Mutating a nanobody against a Bradyrhizobium cupin

The nanobody covers a patch of loops and short stretches of strand on a cupin type-2 domain-containing protein from Bradyrhizobium. This surface mixes nonpolar side chains with charged residues and exposed backbone groups. All structures and binding effects described here are computed, not measured.

Target sequence: MKTTFGLLLAVLLSLPANAQDSPFRKELKRADLTGTNLEVITSISEIKPGESSTLHIHHGEESFYVLEGGTIERPDGQQVPFPTATTGINVRDMPHGAFKVVGDATIKILTVHIVDKGKPLYDRSPSK

Starting nanobody: EVQLVESGGGLVQAGGSLRLSCVASGITSKLLYMAWYRQPPGNERDWVATIDGNVLYYADSVKGRFTVSRDNAKNTLYLQMNSLEPEDTATYYCWDKDSQIWGQGTLVTVSS

Predicted complex (target, then binder):
């Protein structure tokens, strides 16, 4: 019985991280893009100081808008502002999203993904 | 305003090399986050390589054969393509994250 409880706890703790998603993203809405094989996903991501977003791709475009900005550390170690109201589009299959939040502010990002149905939303970047 | 102009495409035999250039104009700046894509004839545009500051990423199909570099004094991004294969035939485009602008493309044809 103790071993069974320990195994259940270890299985829960040892389950692979969802490589197809982010621990920071909360999905708000999802719908098919009419007339296509694409889906539209609206989410908010919250990334606290000391937390890191990992490198990934999407199987389609991601439009983002920074709701609450902060400071990030880029993969090369540079710390740069990531201001509120920053916006852009991450293009299909482009590796992105590798940064650490530094300073005192939680970064909050609204995202809209327009991506291939039936594929993981987050996928591993090609190994480089 | 901002323009990206690719050049250096052409016809090359399999196993050969080409160097593509992407010259940025109207930028005040920083070719900090840029990518190469390619569009094979009759196909969709595929990601090839990205430069993010000093960090480089490559598609598996080109890793070890292609090298991205940047010359900020010339506002130019380069793609060195070695050991070219017929499957590398495509129009090659550069893209700049900050401006969200694409170049017009340069055609690479790999024969044999």
């Amino acid at each position: 019985m103790k071993t069974t409880f320990g195994l259940l706890l270890a299985v829960l703790l040892s389950l692979p991280a969802n490589a197809q998603d982010s621990p920071f993203r909360k999905e708000l809405k999802r719908a098919d893009l009419t007339g296509t094989n694409l889906e539209v996903i609206t989410s908010i991501s919250e990334i606290k100081p000391g937390e890191s977003s990992t490198l990934h791709i999407h199987h389609g475009e991601e439009s983002f808008y920074v709701l609450e900005g902060g400071t990030i550390e880029r993969p090369d170690g540079q710390q740069v502002p990531f201001p509120t109201a920053t916006t852009g589009i991450n293009v299909r299959d482009m590796p992105h999203g590798a940064f650490k939040v530094v300073g005192d502010a939680t970064i909050k990002i609204l995202t809209v993904h327009i991506v291939d149905k039936g594929k993981p939303l987050y996928d591993r970047s090609p190994s480089k | 305003e901002v323009q990206l102009v690719e050049s250096g495409g052409g016809l090359v035999q399999a196993g050969g090399s080409l160097r593509l250039s992407c010259v940025a104009s109207g930028i005040t700046s920083k070719l900090l986050y840029m990518a190469w894509y390619r569009q094979p004839p009759g196909n969709e545009r595929d990601w090839v390589a990205t430069i993010d500051g000093n960090v480089l990423y490559y598609a598996d199909s080109v890793k070890g054969r292609f090298t991205v570099s940047r010359d900020n004094a010339k506002n130019t991004l380069y793609l060195q393509m070695n050991s070219l294969e017929p499957e590398d035939t495509a129009t090659y485009y550069c893209w700049d994250k900050d401006s969200q602008i694409w170049g017009q493309g340069t055609l690479v044809t790999v024969s044999s």

Residues are numbered sequentially along each chain, not by an antibody scheme. At the start, binder Y33, Y37, W47, W95, K97, Q100 and W102 cover the target stretch from I89 to P95. Binder L32 and D52 meet target R74, binder Y57 lies against target L55 and P95, and binder K63 reaches the target's C-terminal tail. Each design mutates the parent sequence, meaning the best nanobody so far, and is compared with it.

1. Y57W, in CDR2, reduces predicted binding. The larger ring keeps tyrosine's contacts with target L55 and P95 and adds target K128. However, binder W47 loses its packing against target M94, and binder K97 its hydrogen bond to target N90, suggesting that the extra bulk unsettles the fit elsewhere.

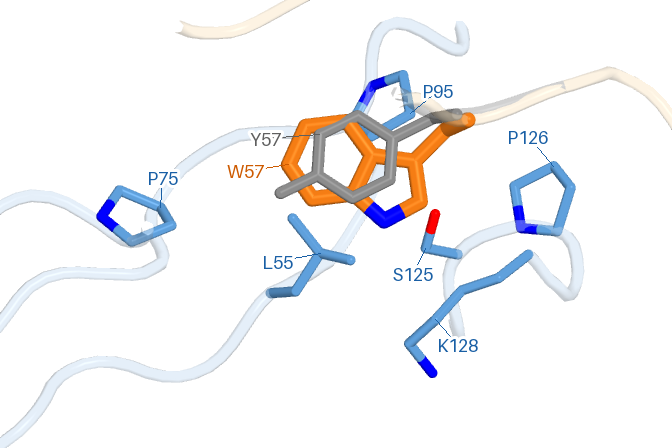
Y57W near target L55, P95 and K128, with the old side chain gray, the new one orange and target residues blue. Dashes in these pictures mark polar contacts in a single prediction; the text goes by what most predictions agree on, which may be fewer bonds.

2. D52T with Y58R, both in CDR2, gives a large predicted loss. In the parent sequence, D52 forms a salt bridge with target R74, while Y58 only grazes the target's tail. The mutant cannot be placed reliably on the target, so its contacts are unknown, and neither mutation can be singled out.

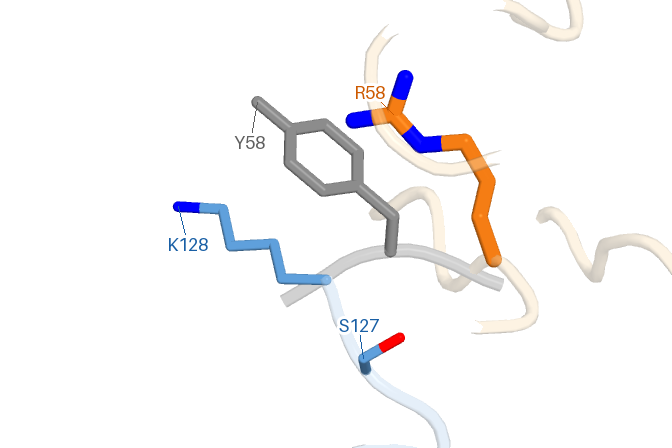
The Y58R site beside target S127 and K128.

3. D52Q and A59L, again in CDR2, make the modelled interaction weaker. Neutral glutamine trades the salt bridge for packing against target P75, and binder L32 loses its contact with target R74. A59 brushes target P126, whereas leucine finds no stable partner. Losing the hold on the arginine is a plausible cost, though either mutation may contribute.

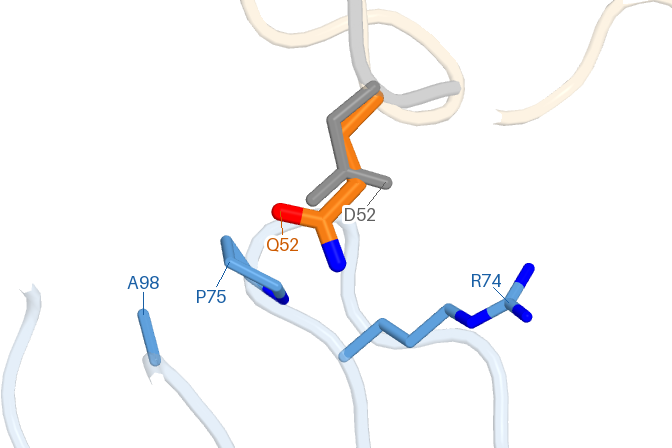
D52Q with target R74, P75 and A98.

4. Y33E, in CDR1, leaves predicted binding essentially unchanged. Tyrosine's hydrogen bond to the backbone of target P95 gives way to glutamate packing against target M94. The two contacts may be of similar value, and the parent sequence keeps Y33.

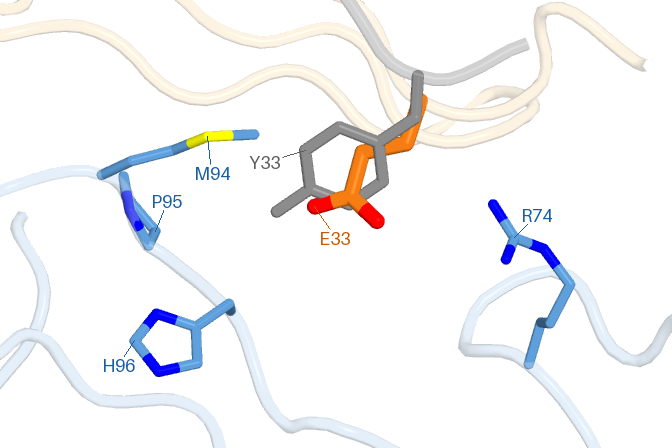
Y33E with target R74, M94, P95 and H96.

5. T50Y, in CDR2, is computed to be unfavorable. Threonine lightly touches target M94 and P95, and tyrosine adds only a glancing contact with target R74. Binder Y33 replaces L32 against that arginine, while binder Y33 and Y37 lose their hydrogen bonds to the target backbone. The large ring probably displaces its neighbours without packing well itself.

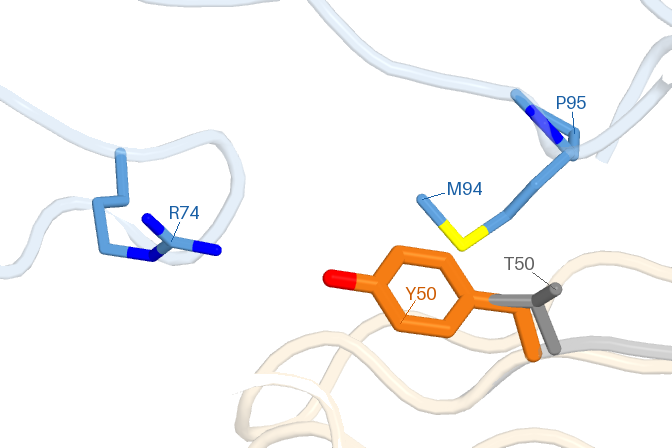
T50Y with target R74, M94 and P95.

6. Q100N, in CDR3, sharply reduces predicted binding. Glutamine packs against target I89 and hydrogen-bonds to its backbone, but asparagine hardly reaches that residue. The amide is the same and the chain is one carbon shorter, so reach appears to matter at this strand.

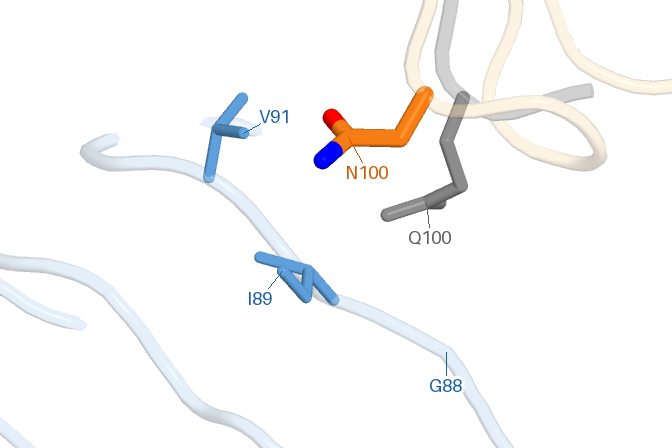
Q100N with target G88, I89 and V91.

7. D52L is expected to reduce affinity. Leucine rests against target P75 and cannot form a salt bridge with target R74. Binder D98 takes over that pairing, but binder L32 loses its packing against the arginine. The replacement bridge apparently does not make up for what is lost.

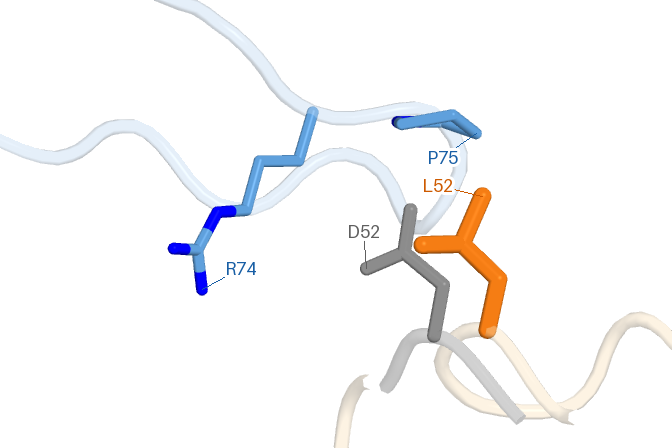
D52L with target R74 and P75.

8. L32Y in CDR1, together with D52I, improves predicted binding, and both enter the parent sequence. Tyrosine keeps the contact with target R74 and adds packing and a hydrogen bond to target D76. Isoleucine only skims target L55 and P95, while binder D98 again pairs with the arginine. Binder Y33 gains target H96, although binder W47 loses target M94 and P126, and binder V55 loses target P75. Given the result for D52L, tyrosine is a plausible source of the gain, but neither mutation is tested alone.

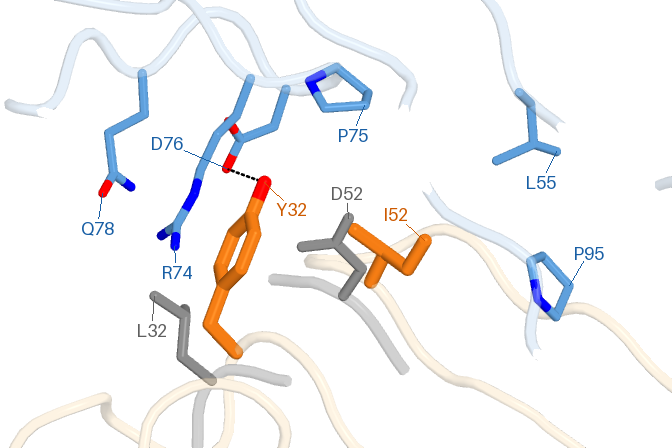
L32Y and D52I with target L55, R74, D76 and P95.

9. Y57M with Q100Y makes the modelled interaction much weaker. The pair removes a ring lying against target L55, P95, S127 and K128, and an amide side chain that fits target G88 and I89. No dependable binding geometry emerges, so there are no new contacts to interpret.

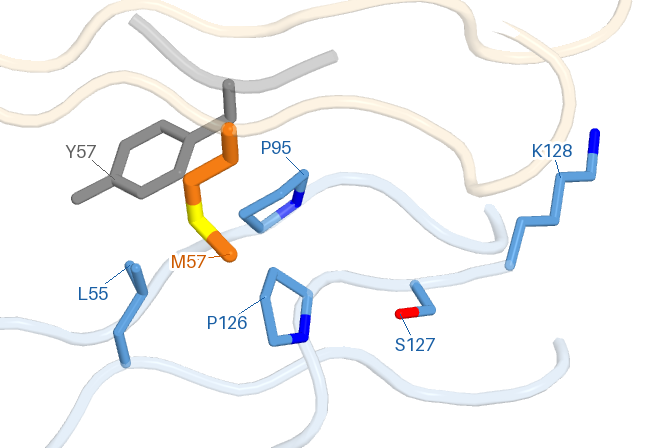
The Y57M site with target L55, P95 and K128.

10. Y32S with Y57F is computed to be strongly unfavorable. Serine gives up target D76 and scarcely reaches target R74. Phenylalanine retains target L55 and K128 but loses P95 and S127. Binder Y33 also leaves target H96, though binder W47 regains target P126. The missing ring at position 32 and the missing hydroxyl at 57 could both matter.

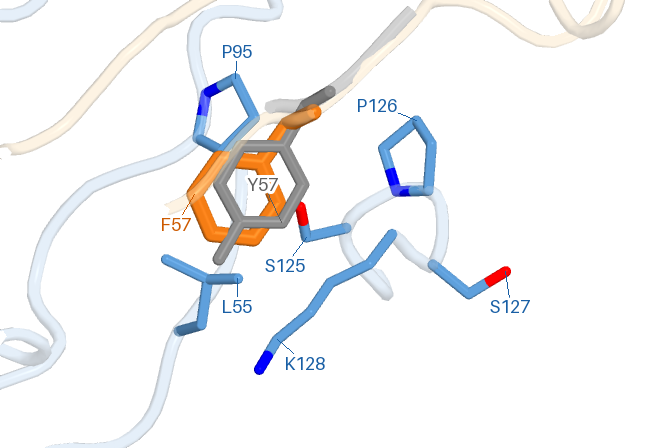
Y57F with target L55, P95, S127 and K128.

11. Y32W with Q100Y brings a large predicted loss. Both original residues form hydrogen bonds, Y32 to target D76 and Q100 to the backbone of target I89. The bulkier replacements may fit poorly, but the modelled complex is too uncertain to show how.

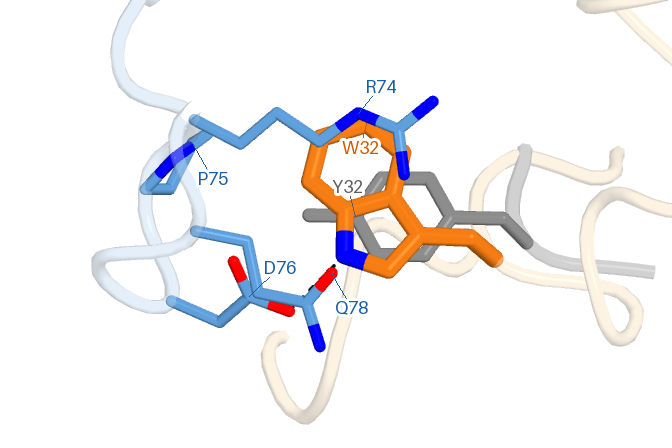
The Y32W site with target R74, P75 and D76.

12. W95P and Q100Y, both in CDR3, are expected to reduce affinity greatly. Proline keeps none of tryptophan's packing against target V91 and M94. Tyrosine settles on target V91, abandoning glutamine's contacts with target G88 and I89. Binder Y37 gains target M94 but loses its backbone hydrogen bond to target R92, and binder Y33 and Y57 also lose packing, suggesting a widely disturbed interface.

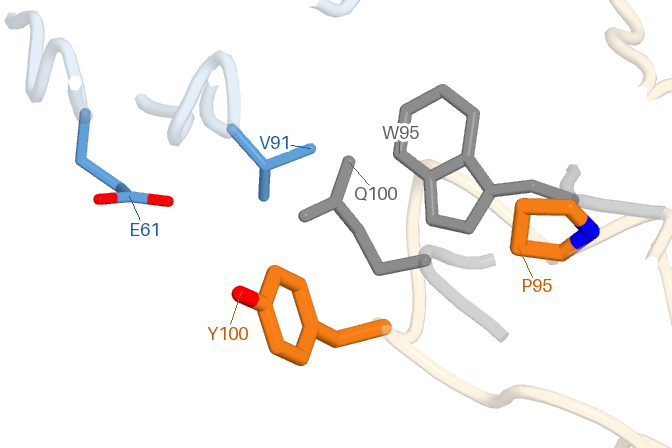
W95P and Q100Y near target E61 and V91, with the old binder laid onto the new pose.

13. K97N, in CDR3, yields a predicted gain and is carried forward. Lysine's hydrogen bond to target N90 disappears, and asparagine makes only light contact with target I89, N90 and M94. These contacts do not explain the gain. One possibility is that a short, neutral side chain is easier to accommodate here than a long, charged one.

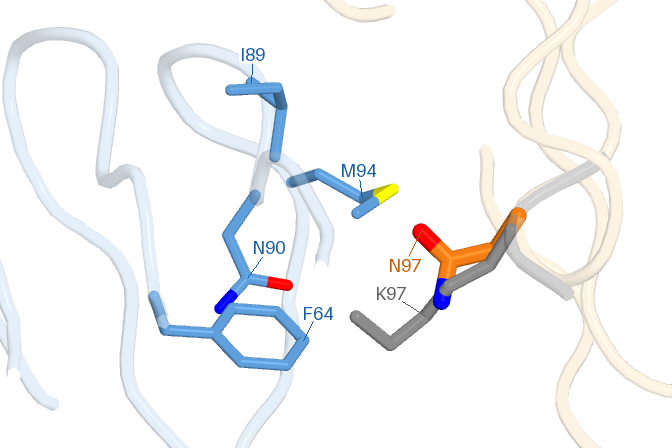
K97N with target I89, N90 and M94.

14. W95M greatly weakens the modelled interaction. Methionine still packs against target M94 but no longer against target V91. Binder N97 gains packing on target M94, while binder Q100 loses target G88. Being hydrophobic seems insufficient here, probably because a flexible chain cannot cover the same surface as a broad indole ring.

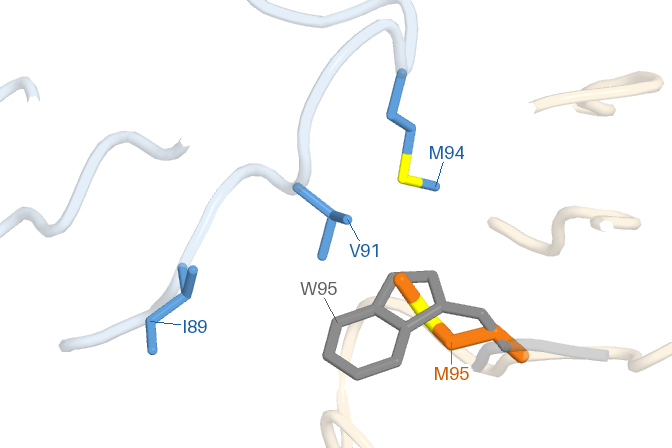
W95M with target I89, V91 and M94.

15. Y57S reduces predicted binding. Tyrosine packs against target L55, P95 and K128, whereas serine makes only faint contacts. Binder W47, Y58 and K63 gain packing on the target's tail, but this apparently fails to compensate for the missing ring.

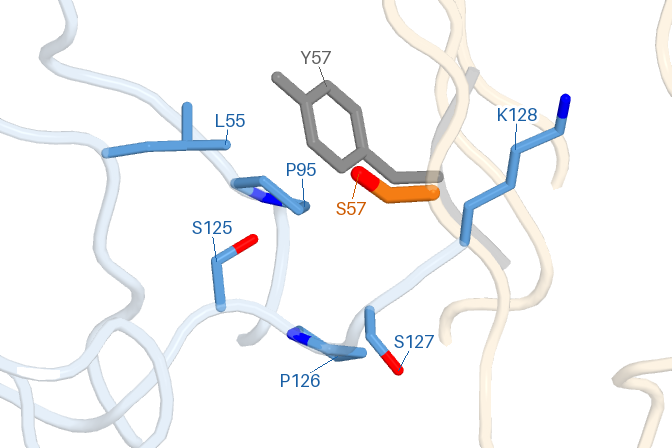
Y57S with target L55, P95 and S125 to K128.

16. Y57Q is computed to be unfavorable. Glutamine preserves packing against target L55 and P95, loses target K128 and adds a hydrogen bond to target S125, while binder W47 gains target P126. An added hydrogen bond thus guarantees nothing. Since tryptophan and serine also fall short, tyrosine's particular size and shape seem to suit this site.

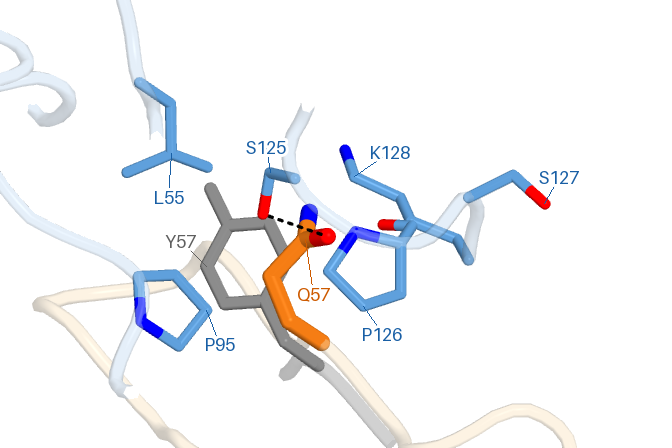
Y57Q with target L55, P95, S125 and K128.

17. W95P, this time alone, causes a large predicted loss. Packing from this position onto target V91 and M94 vanishes, and binder T50 loses target P95, although binder Y37 picks up target M94. As with methionine, the missing indole is a likely cause, and proline may also distort the backbone at the base of CDR3.

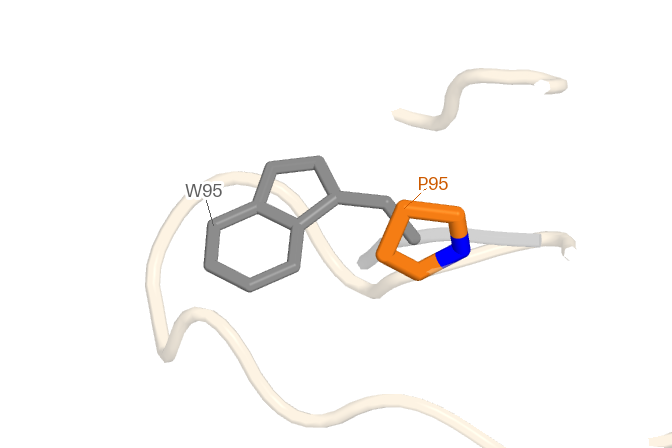
W95P with the old binder laid onto the new pose and no target residue close enough to draw.

18. L56P, in CDR2, is expected to enhance affinity and joins the parent sequence. Leucine and proline both merely brush target K128, and the only new packing is between binder W47 and target P126. The benefit may be indirect, with proline restricting the loop to a suitable shape, but the contacts do not establish this.

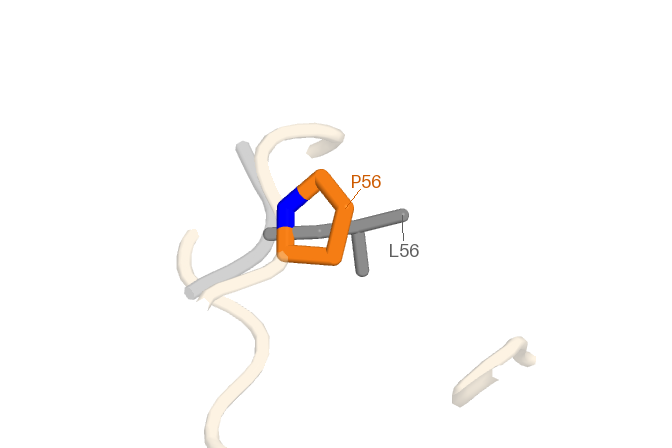
L56P, with no target residue close enough to draw.

The best sequence overall is design 18, which carries L32Y, D52I, L56P and K97N. Its predicted binding is greatly improved over the start, and its interface is modelled with confidence.

Final nanobody: EVQLVESGGGLVQAGGSLRLSCVASGITSKLYYMAWYRQPPGNERDWVATIIGNVPYYADSVKGRFTVSRDNAKNTLYLQMNSLEPEDTATYYCWDNDSQIWGQGTLVTVSS

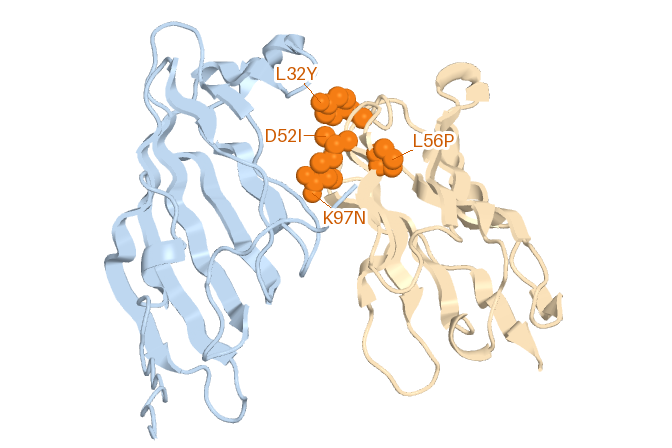
The final complex, with the target pale blue, the binder pale orange and side chains that differ from the start as orange spheres.

Against this target, the predictions favor an aromatic core, with binder Y37, W95 and W102 on target V91, and binder Y33 and W47 around target M94 and P95. Position 95 appears to need tryptophan's broad ring, and position 57 does best with tyrosine against target L55 and P95. Position 100 favors glutamine, whose amide reaches the backbone of target I89. Position 33 is more tolerant, accepting glutamate with little predicted change.

Around target R74 and D76, the favored arrangement is binder Y32 combined with I52, leaving binder D98 to supply the salt bridge. Asparagine at 97 and proline at 56 also improve predicted binding despite making little direct contact. The predictions argue against shortening Q100, replacing W95 or Y57, placing a bulky ring at 50, or swapping D52 for leucine on its own.